# Shaping a minibinder against SlyA

The target is SlyA, a transcriptional regulator from Alphaproteobacteria. The site spans two helical stretches and an adjoining loop, where small and nonpolar residues lie among charged ones.

Target sequence: MQCKFMKANQRREFGFRLVGLSRRWRHYVDEGVAAAGLSDATWAPLFHLHRAGGGLLQKELAARIGLDGSSLVRLLDILEGLGLLQRHTEADDRRAKRLYLTSAGTERVQEIMGRLVPLENDLLQDLGDAEIAVVLSAFEKIEARIRGGCEPDGC

Starting 87-residue minibinder: SPGAAAVDESLLDPEERRALRRQYRDAAKFARKLARNLSGPEFQEYIRNHPELALRLLERVRGRVHPEDEEALRAIDEVEAAARAAL

A model of the two together, with the target as the first chain:
Amino acid sequence: MQCKFMKANQRREFGFRLVGLSRRWRHYVDEGVAAAGLSDATWAPLFHLHRAGGGLLQKELAARIGLDGSSLVRLLDILEGLGLLQRHTEADDRRAKRLYLTSAGTERVQEIMGRLVPLENDLLQDLGDAEIAVVLSAFEKIEARIRGGCEPDGC
Amino acid sequence: SPGAAAVDESLLDPEERRALRRQYRDAAKFARKLARNLSGPEFQEYIRNHPELALRLLERVRGRVHPEDEEALRAIDEVEAAARAAL
Repeated sequence: MQCKFMKANQRREFGFRLVGLSRRWRHYVDEGVAAAGLSDATWAPLFHLHRAGGGLLQKELAARIGLDGSSLVRLLDILEGLGLLQRHTEADDRRAKRLYLTSAGTERVQEIMGRLVPLENDLLQDLGDAEIAVVLSAFEKIEARIRGGCEPDGC
Repeated sequence: SPGAAAVDESLLDPEERRALRRQYRDAAKFARKLARNLSGPEFQEYIRNHPELALRLLERVRGRVHPEDEEALRAIDEVEAAARAAL
């Protein structure tokens, strides 16, 4: 009952653990940012745009943040009004807009990072660099499967 | 002014008082996390590269801790000293 069933159990646990941990991580960070006096939903769009390194479609940003489209539109209107991001219509699709940080938005992200770095280091303090590297490698493999859309017979 | 302008809790309803005490607790915890991070390379690099932003962050956190919370205030002072040294 030992080795064979432990492999099956671990695979079922992986997805549930990943999703649950993601929610608890988000909550921990939100509480920490609020404790520093920045309790608003505006930091997440800026942070995710920064991490993407380029323009995101609005639906892509919504998926990364976990917000519905109407809630995100309100945040984007606020951030654009503050001069922190811009929306650019795609040349090939007038319905599609890509979101970009302005220089002021980039500076705001640097301010946000002063809050995020200590919080994330607290969460990761018991992990060694080798453990983190293994986990990131696993994430990359899973993401590649999702992007590739491999069929069981088509790979 | 740091002149101990502590909020008069007797003027707050029960919900407001609970929220204020939660703020004090959470801000104090965050201040201690900042101080612990002074030994970490990523936060040291942040302070070196953005000392003015670090000082603004600390000013904001200081305004949210209880003015008599000596442990939290010492943690803030320690990080401020590091940021000022990087100016």

All structures and outcomes here are computed, and none has been checked by experiment. Each variant alters the working design, the best so far. Substitutions are always in the binder, and target residues are identified as such.

## The central face and its flanks

What happens with Gly40Asn in a loop and Leu57Met in helix 3?

Predicted affinity is higher, and this becomes the working design. The start has no reliable placement on SlyA. Now Asn40 hydrogen-bonds to target Asn121, and the flexible Met57 lies against target Gly114 and Arg115. Either substitution could be responsible.

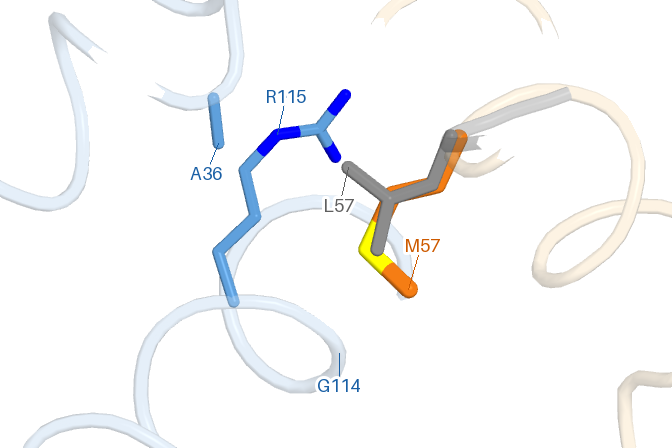
Leu57Met near target Ala36, Gly114 and Arg115, with the old side chain gray, the new one orange and target residues blue. These views use one predicted model apiece and draw its polar contacts as dashes; the discussion ignores those that don't recur across predictions.

How do Lys33Arg in helix 1 and Val61Phe in helix 3 fare?

The variant is predicted to bind far worse and is dropped. Lys33 had hydrogen-bonded to target Tyr28, and Val61 had touched target Ala36, but no dependable complex now emerges. A ring may be too bulky at position 61.

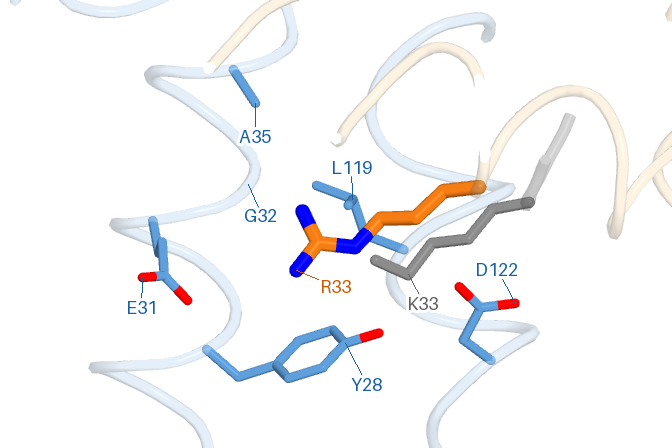
Lys33Arg near target Tyr28, Leu119 and Asp122.

What about Phe30Arg in helix 1 with Arg60Leu in helix 3?

This pair comes out far behind in the prediction, with no clear docking. It removes Arg60 from beside the like-charged target Arg115, but puts a charge where Phe30 met target Ala36, Arg115 and Leu119. That patch probably prefers a nonpolar partner.

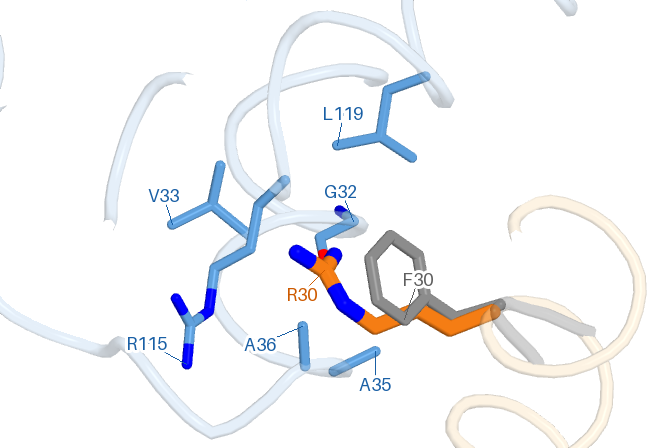
Phe30Arg, overlaid on the earlier pose, near target Ala36, Arg115 and Leu119.

How does helix 2 respond to Phe43Trp and Tyr46Trp?

The variant is expected to be a weaker binder and is set aside. Trp43 still meets target Pro118, and Trp46 adds a hydrogen bond to target Gln110 but loses target Met113. Lys33 and Met57 also lose some packing, suggesting that the larger rings disturb the fit.

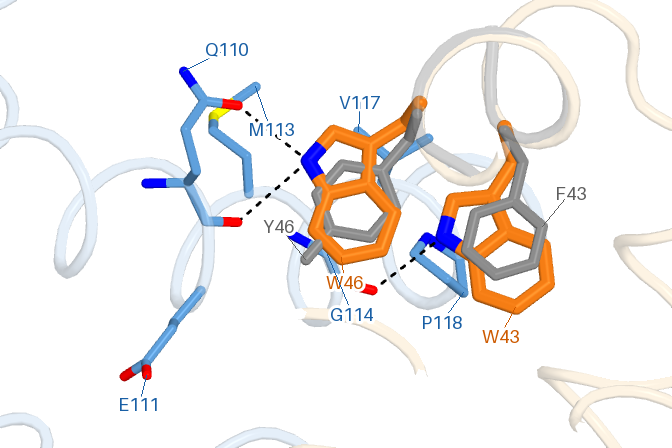
Phe43Trp and Tyr46Trp near target Gln110, Met113 and Pro118.

What follows from Leu53His and Arg60Leu, both in helix 3?

Predicted affinity is far lower, so neither is kept. Leu53 had rested against target Glu107, Gln110 and Glu111. Histidine may fit there poorly, but without a trustworthy complex the cause is uncertain.

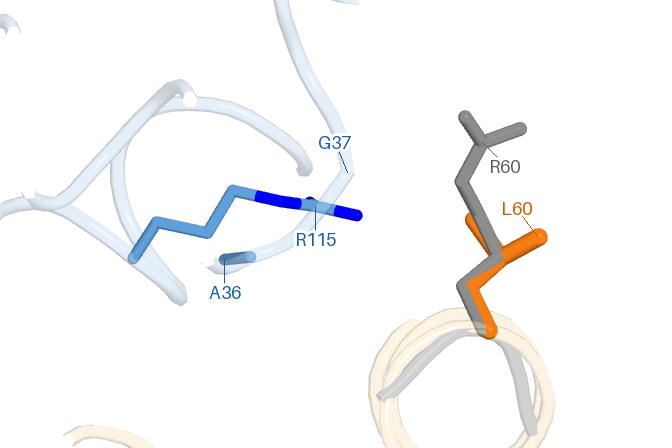
Arg60Leu, overlaid on the earlier pose, near target Ala36, Gly37 and Arg115.

And Glu42Phe in helix 2 with Leu53Lys?

This variant is far inferior by the score and finds no reliable placement. Glu42 had touched target Val117, and Leu53 lay beside target glutamates. Both replacements look chemically complementary, so the old contacts do not explain the result.

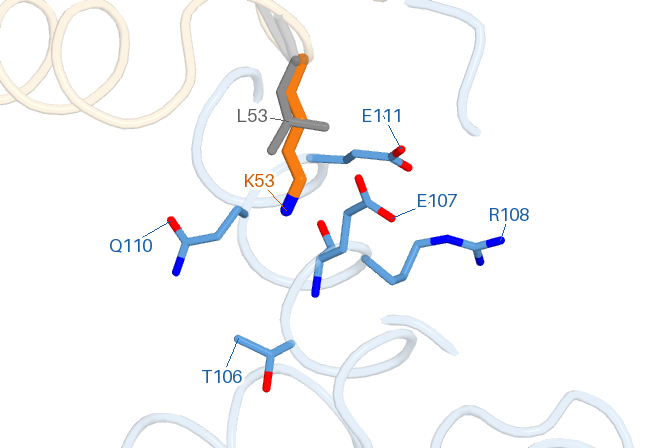
Leu53Lys, overlaid on the earlier pose, near target Glu107, Gln110 and Glu111.

## Helix 1 and its neighbors

What do Asp26Leu and Arg36Tyr do in helix 1?

They come out ahead in the prediction and are carried forward. Asp26 only grazed target Ala35, whereas Leu26 lies against target Glu31. Removing the negative charge may help binder Arg22 form its new salt bridge to that glutamate. Tyr36 trades a salt bridge with target Asp122 for a hydrogen bond to target Gln125.

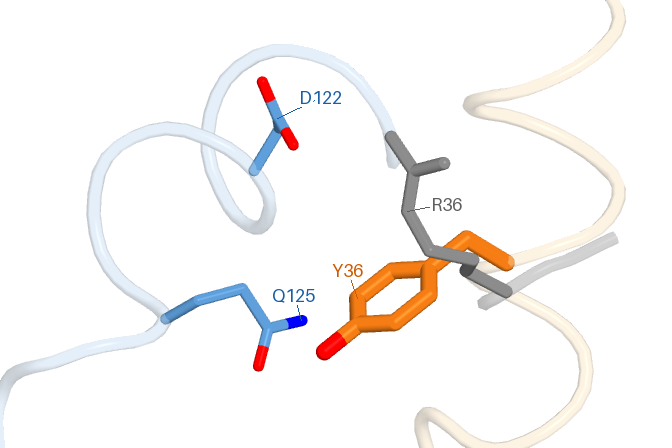
Arg36Tyr near target Asp122 and Gln125.

How do Arg22Met and Tyr36Phe, on the same helix, compare?

Predicted affinity is lower, and the working design stands. Met22 gives up the salt bridge to target Glu31, while Phe36 lacks the hydroxyl needed to bond with target Gln125. Either polar loss could matter.

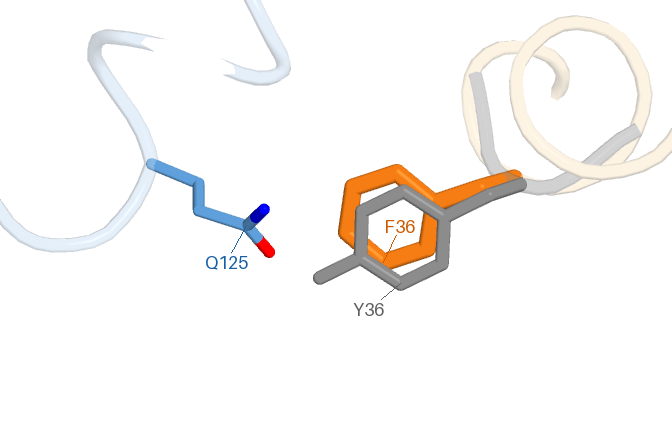
Tyr36Phe beside target Gln125.

What comes of Asn37Met in helix 1 with Phe43Tyr?

The variant is expected to be a stronger binder and becomes the working design. Tyr43 keeps its packing against target Val117 and Pro118 and adds a hydrogen bond to the backbone of target Gly114. Met37 loses a backbone bond to target Pro118 but touches target Asn121. The new hydroxyl plausibly helps, though its effect is not isolated.

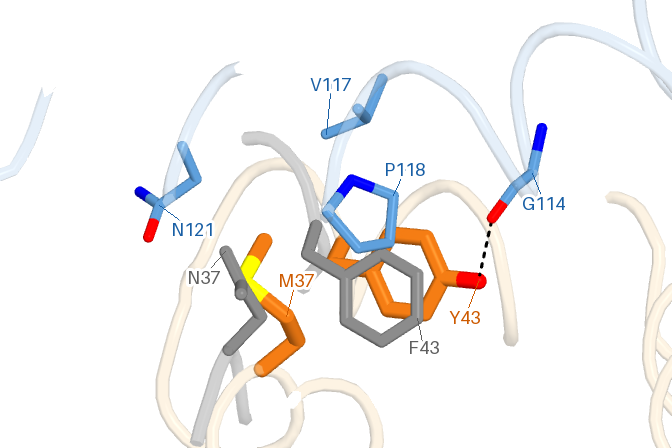
Phe43Tyr and Asn37Met near target Gly114, Pro118 and Asn121.

What if Lys33Ile accompanies the reversal Met37Asn?

This combination is predicted to bind better, and both substitutions stay. Ile33 gives up lysine's hydrogen bond to target Asn121 but adds nonpolar contact with target Leu119. Asn37 bonds to target Asn121 and the backbone of target Pro118, although Tyr43 loses its backbone bond. Packing and hydrogen bonding may be better divided between positions 33 and 37.

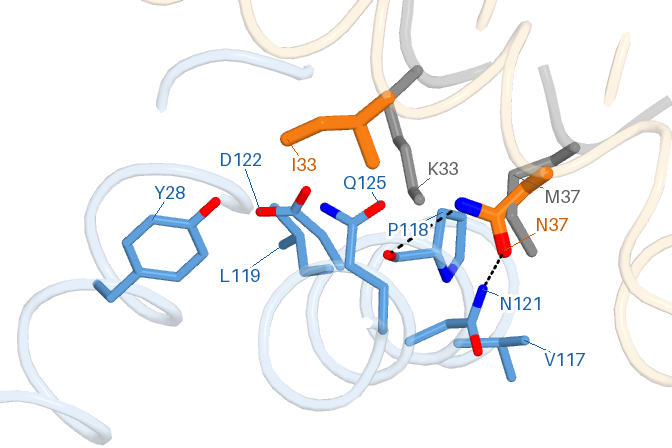
Lys33Ile and Met37Asn near target Pro118, Leu119 and Asn121.

Where do Phe30Val, Tyr36Arg and Arg60Leu lead?

The variant is superior by the score and becomes the working design. The smaller Val30 meets target Gly32 and Ala36, leaving target Arg115 and Leu119. Tyr36 had been making only glancing contact, and Arg36 restores the salt bridge to target Asp122. Leu60 replaces a backbone hydrogen bond to target Gly37 with packing and removes a positive charge near target Arg115. Arg60Leu is therefore tolerable in this setting, despite its earlier showings.

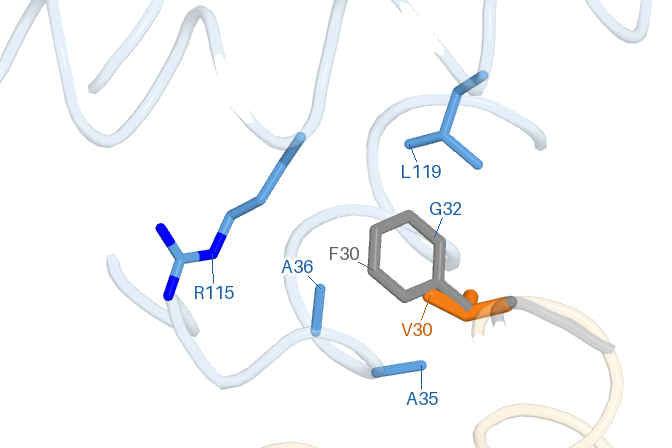
Phe30Val near target Gly32, Ala36 and Leu119.

## Contacts across the three helices

What is the effect of Leu34Ser, Tyr46Thr and Arg56His, one in each helix?

Predicted affinity falls sharply, and the variant is discarded with no credible docking. Leu34 had touched target Pro118, Tyr46 had covered target Gln110, Met113 and Gly114, and Arg56 had paired with target Glu107. The shorter replacements probably cannot maintain these contacts.

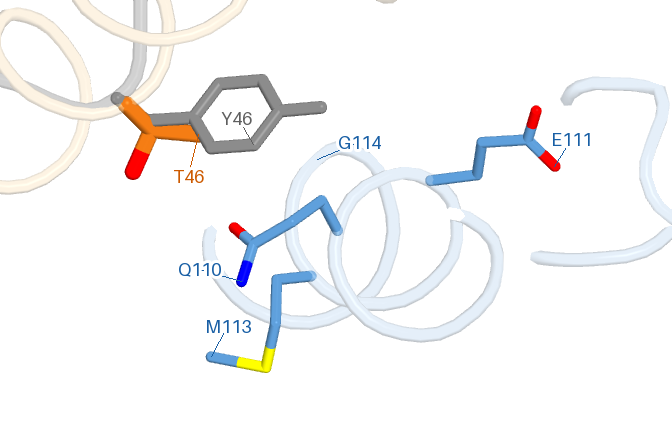
Tyr46Thr, overlaid on the earlier pose, near target Gln110, Met113 and Gly114.

How does Lys29Arg in helix 1 fare with Val61Tyr?

The pair comes out far behind in the prediction and is dropped. Arg29 still touches target Tyr28 and gains a salt bridge to target Glu31. Tyr61 broadens its packing and bonds to the backbone of target Gly32. However, Tyr43 loses target Gly114 and Leu60 loses target Gly37, so the ring may shift the binder unfavorably.

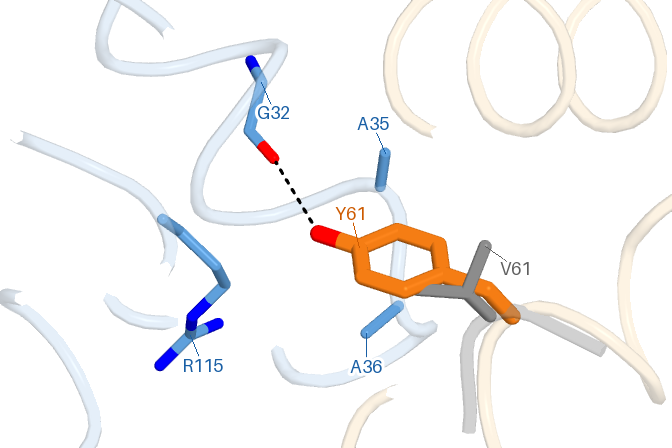
Val61Tyr near target Gly32, Ala35, Ala36 and Arg115.

What about Ile33Leu with Val61Ile?

The variant is expected to be a much weaker binder, so neither stays. Leu33 retains target Asp122 but loses target Pro118 and Leu119, and Ile61 loses target Ala36. The backbone bonds made by Asn37 and Tyr43 also disappear. Exact shape seems to matter even among similar nonpolar residues.

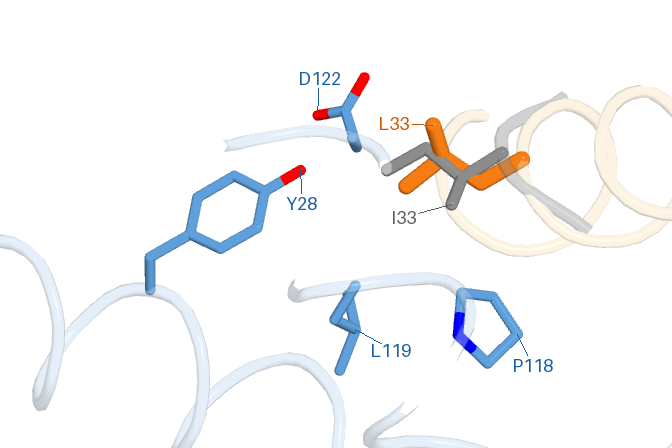
Ile33Leu near target Pro118, Leu119 and Asp122.

What results from Leu26Arg, Tyr46Asp and Leu53Arg?

This variant is predicted to bind far worse and is set aside, with no convincing complex. Charges replace side chains that lay against target Glu31 and the target helix around Gln110. Losing the Tyr46 ring is one plausible cause.

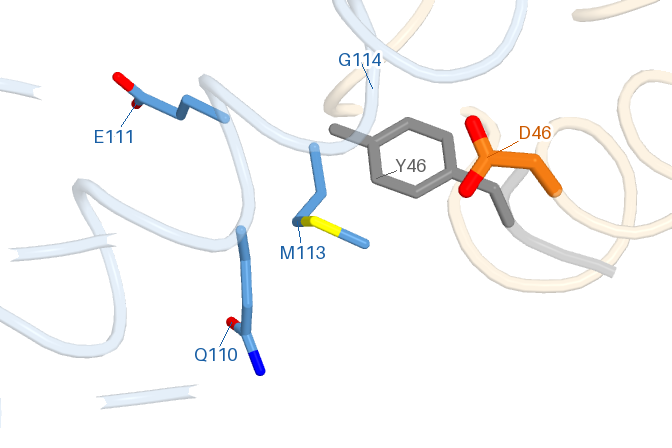
Tyr46Asp, overlaid on the earlier pose, near target Gln110, Met113 and Gly114.

How does helix 3 respond to Leu53Asn and Leu60Ile?

Predicted affinity is essentially unchanged, and the working design is retained. Asn53 exchanges packing against target Gln110 and Glu111 for a hydrogen bond to target Glu107, perhaps an even trade. Ile60 touches target Gly37 as leucine did.

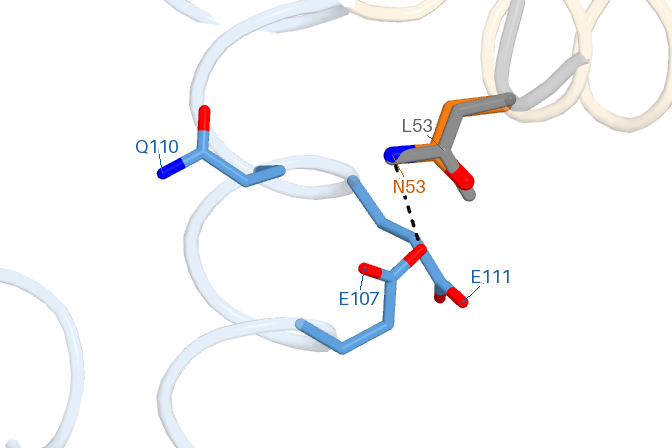
Leu53Asn near target Glu107, Gln110 and Glu111.

## The whole interface

The best design overall is the variant that introduces Phe30Val, Tyr36Arg and Arg60Leu, and it is predicted to bind far better than the start. Its net substitutions are Asp26Leu, Phe30Val, Lys33Ile, Gly40Asn, Phe43Tyr, Leu57Met and Arg60Leu.

Final sequence: SPGAAAVDESLLDPEERRALRRQYRLAAKVARILARNLSNPEYQEYIRNHPELALRMLELVRGRVHPEDEEALRAIDEVEAAARAAL

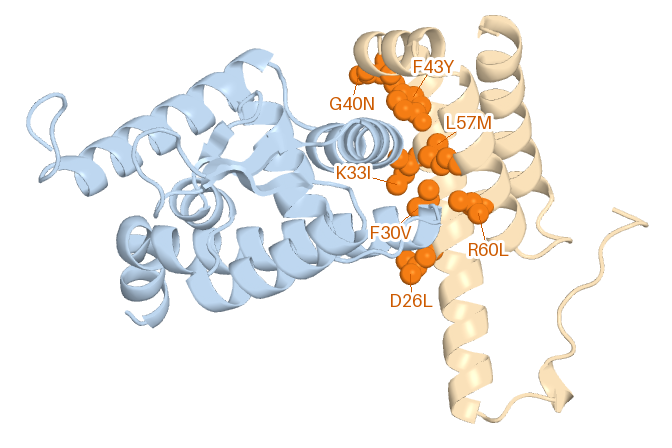
The final complex, with the target pale blue, the binder pale orange and side chains that differ from the start as orange spheres.

Because substitutions come in groups, preferences at single positions are inferences. The predictions favor a closely fitted nonpolar center: Ile33 and Leu34 against target Pro118, Met57 against target Arg115, valines at 30 and 61 against target Ala36, and leucine or isoleucine at 60. They also favor side chains that both pack and hydrogen-bond to the target backbone, namely Asn37, Tyr43 and Tyr46. Around these, binder arginines at 22, 36 and 56 pair with target Glu31, Asp122 and Glu107, respectively.

The predictions disfavor variants that enlarge Val61, replace Tyr46, put leucine at 33 or add a charge at 30. Binder position 53 appears to accept leucine or asparagine, while every variant with histidine, lysine or arginine there falls far behind.